# Nanobody variants against a MORN repeat protein

The target is a MORN repeat protein from Pseudonocardiaceae.

Target sequence, possibly a single domain: MRVSSDETTMDSTSRVLHHGRPFTGELVDTDEEGSTVAITTYAYGIEHGPQQEWYANGAKQLKGQCERGAAVGEWRRWHPNGQLAEYNLFNKYGELLRLQRWDDAGTLLEDRGSGVTRSL

Starting nanobody, numbered sequentially rather than by an antibody scheme: QVQLVESGGGLVQAGGSLRLSCAASGFSVLAFNMAWFRRAPGKEREFVAYIWAWVMKIEYTDSVKGRFTISRDHAKNTVSLQMNSLRPEDTAVYYCAKIDYIDDEIKYYWGQGTRVTVSA

Everything said here about binding, structures and outcomes alike, is computed rather than measured.

## 1. F32R

F32R is predicted to be deleterious. In the starting design, our baseline, Phe32 of CDR1 rests against target Ala70, Tyr93 and Gly94. With arginine the nanobody cannot be placed reliably, perhaps because a flexible, charged chain is a poor substitute for a ring on this uncharged patch.

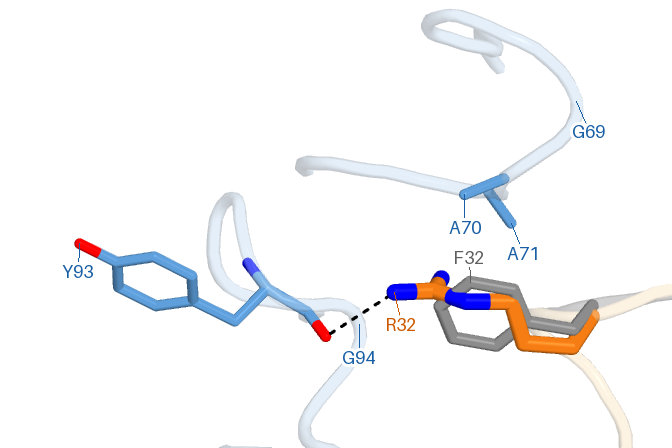
F32R beside target Ala70, Tyr93 and Gly94, with the old side chain gray, the new one orange and target residues blue. Dashes in these pictures mark polar contacts in a single prediction; only those that persist from model to model count as bonds in the text.

## 2. A31V and W52N

The candidate carrying A31V and W52N ranks worse. Binder Ala31 shares a backbone hydrogen bond with target Ala71 and touches Phe90 and Gly94, while Trp52 in CDR2 covers target Met10 and hydrogen-bonds to Glu47. The candidate has no dependable binding mode, and we cannot separate the added branching from the lost indole.

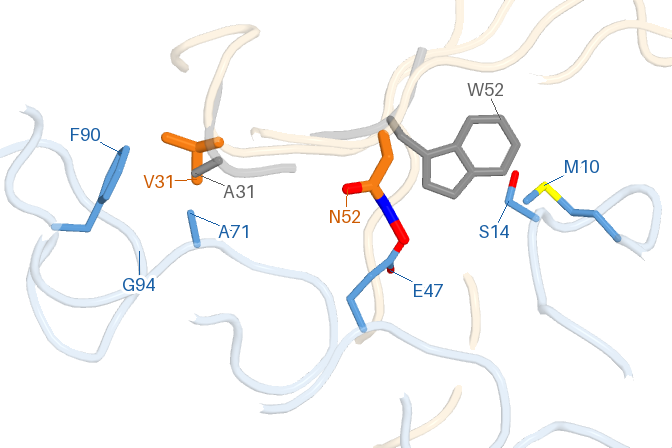
A31V and W52N with target Met10, Glu47, Ala71 and Phe90.

## 3. F32V and Y101F

Together, F32V and Y101F are expected to hurt. The first removes the ring facing target Ala70, Tyr93 and Gly94. The second takes the hydroxyl from a CDR3 tyrosine lying against target Ile46, Arg68 and Gly69. The resulting complex is uncertain, and either change could be responsible.

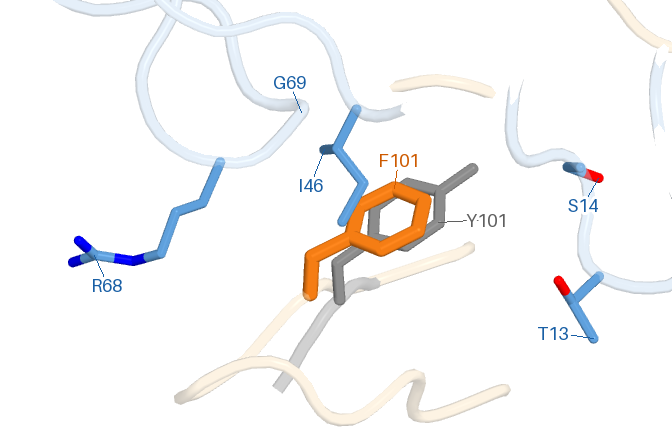
Y101F near target Ile46, Arg68 and Gly69.

## 4. F27Y and A31F

With F27Y and A31F, the nanobody is predicted to bind far worse, so the start remains the baseline. Binder Phe27 only grazes target Gly94, whereas Ala31 sits close enough to pair backbones with target Ala71. A phenyl ring there might force the chains apart, but with two changes and no trustworthy placement, that is conjecture.

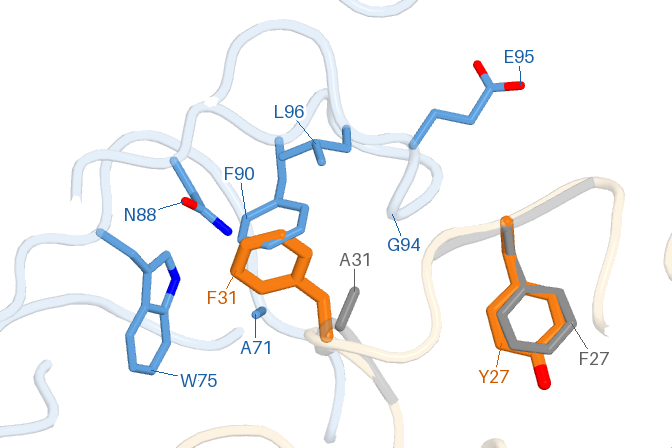
A31F and F27Y laid onto the baseline's pose, with target Ala71, Trp75, Phe90 and Gly94.

## 5. W54M

W54M ranks far better and becomes the baseline. Trp54 in CDR2 contacts a stretch of target sheet comprising Leu62, Trp75, Arg77, Asn88 and Phe90. Methionine stays against Trp75 and Phe90, and its backbone hydrogen-bonds to Arg77. Nearby, the backbone of binder Met56 gains a bond to target Glu53, and binder Tyr50 trades its bond with target Ser14 for one to the Ser12 backbone.

My reading is that the slimmer, flexible side chain keeps the hydrophobic contact while letting the loop's main chain settle against the sheet.

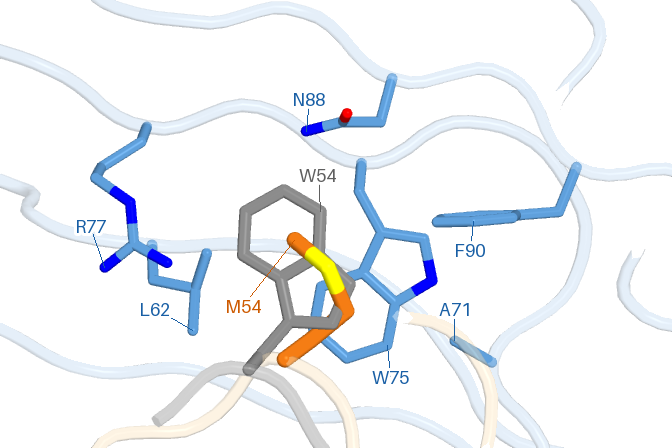
W54M among target Leu62, Trp75, Arg77, Asn88 and Phe90.

## 6. A31V and I106P

Combining A31V with I106P is predicted to be strongly deleterious. Binder Val31 keeps alanine's contacts and adds packing against target Ala70 and Ala71. In CDR3, Pro106 retains target Thr13 but gives up Arg15. Binder Tyr101 gains a hydrogen bond to the Thr13 backbone, while Met54 loses its bond to target Arg77.

Valine may nudge the neighboring loops, or proline may constrain CDR3. Either way, added contacts do not guarantee a better ranking.

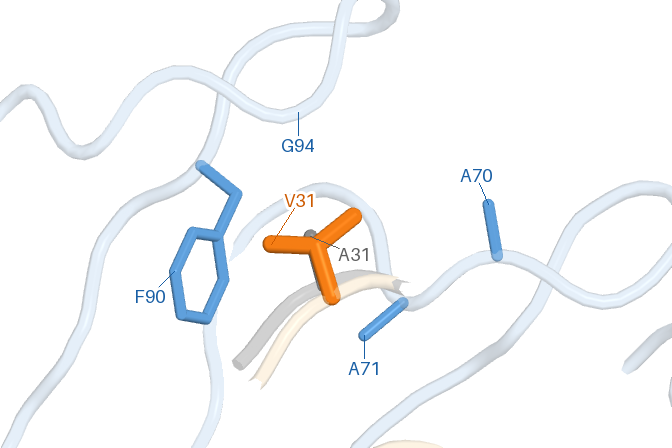
A31V with target Ala70, Ala71, Phe90 and Gly94.

## 7. F32S

F32S is expected to hurt badly. The baseline's Phe32 lies over target Ala70 and Gly94, and with serine no convincing complex emerges. Since arginine also fares poorly, the likely requirement is a broad, nonpolar face to cover these small residues.

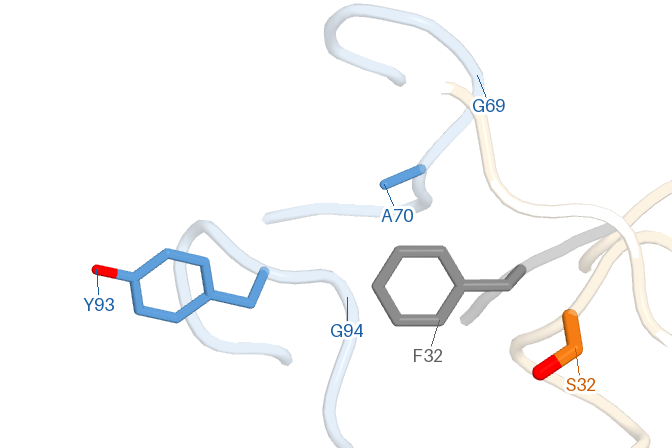
F32S next to target Ala70, Tyr93 and Gly94.

## 8. N33E

The N33E candidate ranks far worse. Asn33 in CDR1 hydrogen-bonds to target Glu47. Glutamate bonds to target Ser14 instead, but its carboxylate remains near that of Glu47. Replacing a hydrogen-bond donor with a repelling charge plausibly explains the drop.

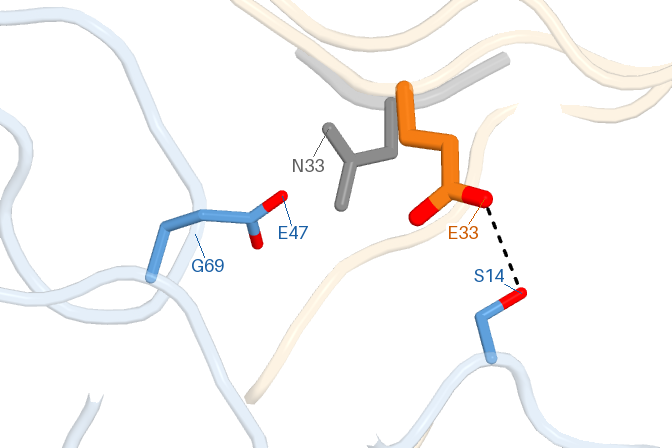
N33E alongside target Ser14, Glu47 and Gly69.

## 9. M56S and I106V

M56S with I106V is predicted to be beneficial, and both enter the baseline. Binder Met56 holds target Glu53 through its backbone; serine preserves that bond and adds one from its hydroxyl, a natural partner for a carboxylate. Binder Val106 still touches target Thr13 but no longer Arg15, and Tyr50 loses its bond to target Ser12. The serine bond is an appealing explanation, though neither change is tested alone.

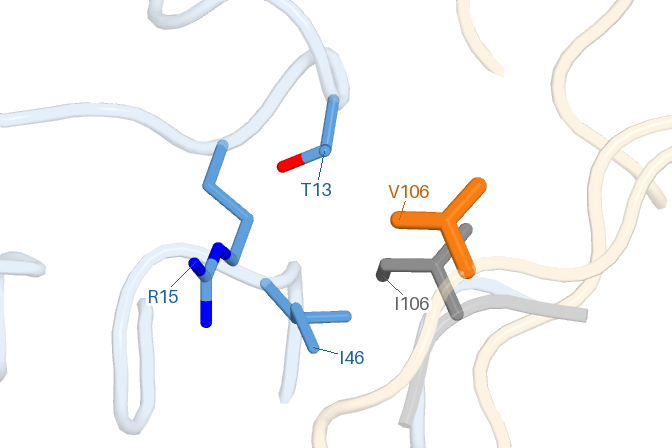
I106V near target Thr13, Arg15 and Ile46.

## 10. A31Q and Y108Q

The pair A31Q and Y108Q is predicted to be neutral and is not kept. Binder Gln31 preserves the backbone pairing and adds hydrogen bonds to the main chain of target Ala71, Asn91, Gly94 and Glu95. In CDR3, Tyr108 only brushes target Ser12 and Thr13, and its replacement makes no lasting contact. The new bonds may merely repay the cost of stripping water from an amide, or the two changes may cancel.

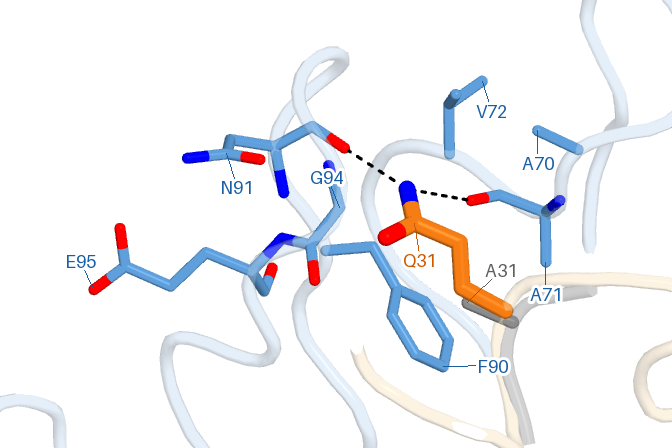
A31Q amid target Ala71, Phe90, Asn91, Gly94 and Glu95.

## 11. A31F

On its own, A31F ranks far worse. The close fit of binder Ala31 against target Ala71, Phe90 and Gly94 gives way to an unreliable placement. Flexible glutamine appears to be accommodated here, so I suspect the trouble is rigid bulk more than length.

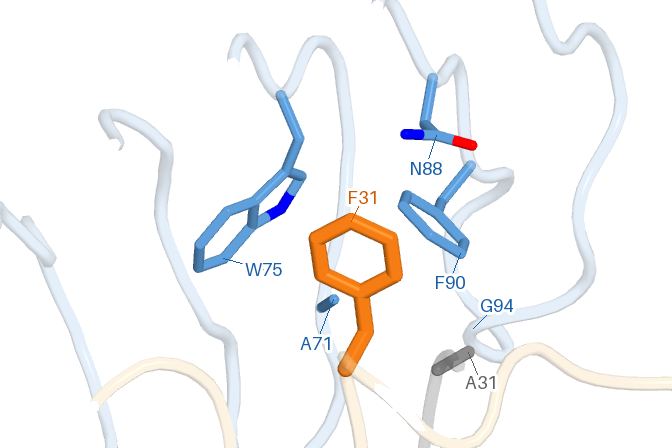
A31F with target Ala71, Trp75, Phe90 and Gly94.

## 12. I99R

I99R is expected to help and is carried forward. Ile99 in CDR3 has no consistent partner, whereas arginine reaches target Glu47 to form a salt bridge and hydrogen-bonds to the Ser14 backbone. Some packing is lost: binder Trp52, Glu59 and Tyr101 ease away from target Glu47, Met10 and Gly69, respectively. Charge complementarity apparently outweighs this, mirroring N33E beside the same glutamate.

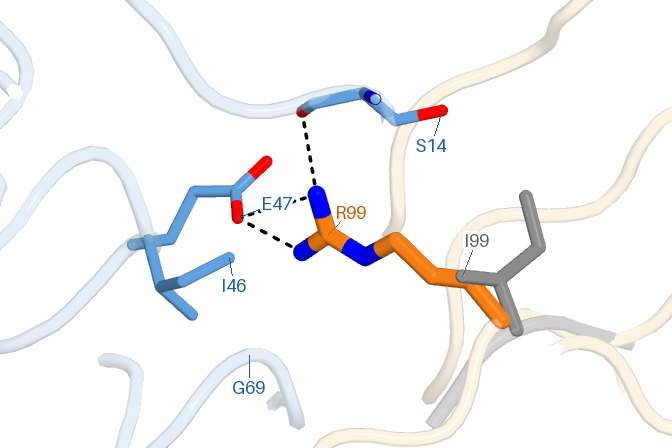
I99R beside target Ser14, Ile46 and Glu47.

## 13. S56T

S56T ranks about level with the baseline, so serine stays. Binder Thr56 makes the same backbone and side-chain bonds to target Glu53, suggesting that either hydroxyl will serve. Binder Arg99 loses its bond to the target Ser14 backbone at no evident cost.

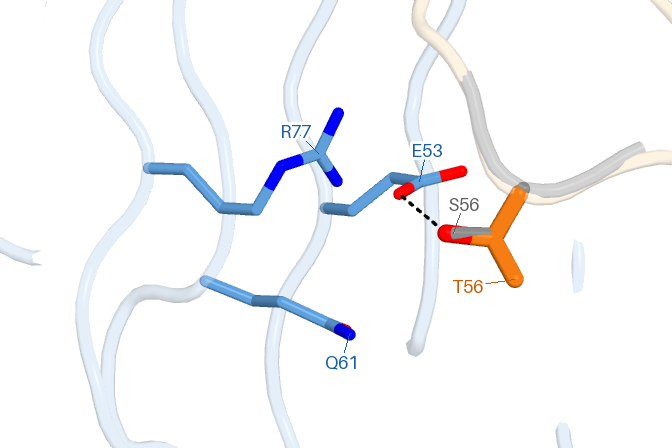
S56T with target Glu53, Gln61 and Arg77.

## 14. Y101L

Y101L is expected to make little difference and is not adopted. Leucine, like the binder's tyrosine, leans on target Ile46 and Arg68. Nonpolar contact seems sufficient here, without the ring or its hydroxyl.

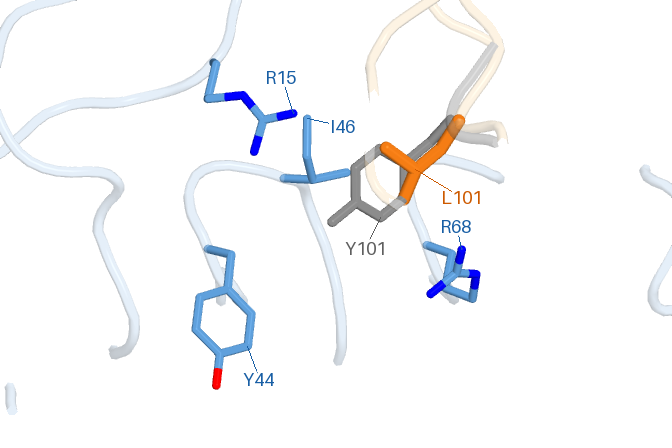
Y101L near target Tyr44, Ile46 and Arg68.

## 15. R99H

The R99H candidate is predicted to bind worse, so arginine is retained. Histidine only skims target Thr13, Ser14 and Ile46, losing the Glu47 salt bridge and the Ser14 backbone bond. Binder Trp52 and Val106 pick up packing with target Glu47 and Arg15, respectively, without making up the difference. Histidine is probably too short and too seldom charged for the job.

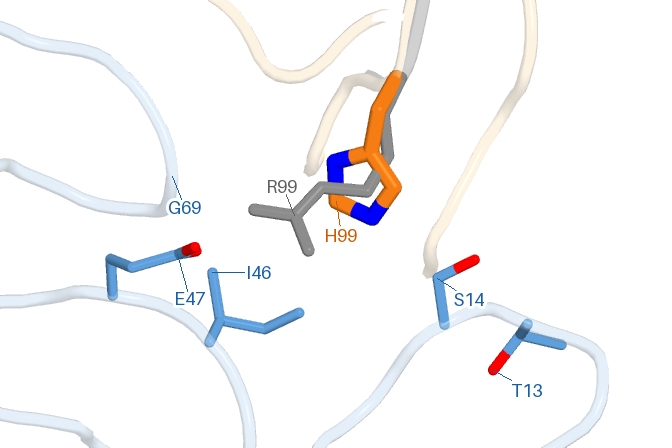
R99H among target Thr13, Ser14, Ile46 and Glu47.

## 16. Y108V

Y108V is predicted to be neutral, leaving the baseline unchanged. Binder Tyr108 has only glancing contact with target Thr13 and Ser14. Valine settles against Thr13, and binder Tyr50 gains packing with target Ser12 and Thr13, plus a bond to the Ser12 backbone. The contacts do not explain why no benefit follows.

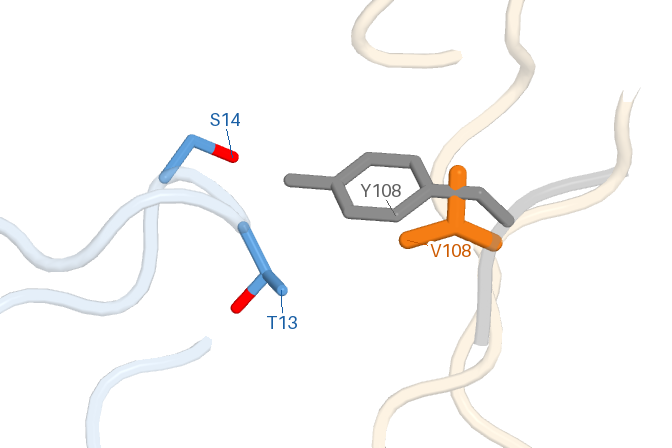
Y108V next to target Thr13 and Ser14.

## The best design and what the target wants

The best design is candidate 12, carrying W54M, M56S, I99R and I106V. It ranks far better than the start, and its interface is modelled with confidence.

Final sequence: QVQLVESGGGLVQAGGSLRLSCAASGFSVLAFNMAWFRRAPGKEREFVAYIWAMVSKIEYTDSVKGRFTISRDHAKNTVSLQMNSLRPEDTAVYYCAKRDYIDDEVKYYWGQGTRVTVSA

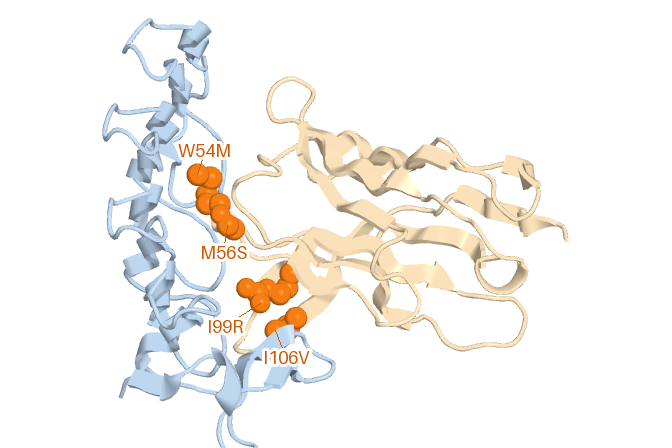
The whole final complex, with the target pale blue, the binder pale orange and side chains that differ from the start as orange spheres.

In CDR1, the predictions favor a close approach, with the backbones of binder Ser28 and Ala31 bonded to target Gly94 and Ala71, and Leu30 against target Phe90. Alanine suffices at position 31, although glutamine appears tolerated, and position 32 does best with phenylalanine among the residues tried.

In CDR2, they favor flexible, hydrophobic methionine at 54 against target Trp75 and Phe90, and probably a small hydroxyl residue at 56 for target Glu53. All three loops converge on target Glu47, which is best served by donors and positive charge from binder Asn33, Trp52 and Arg99. Binder positions 101 and 108 are more forgiving, accepting leucine and valine respectively.

The predictions argue against rigid bulk at binder position 31, a small polar or charged residue at 32, negative charge at 33, tryptophan at 54, and a side chain at 99 that cannot form the salt bridge.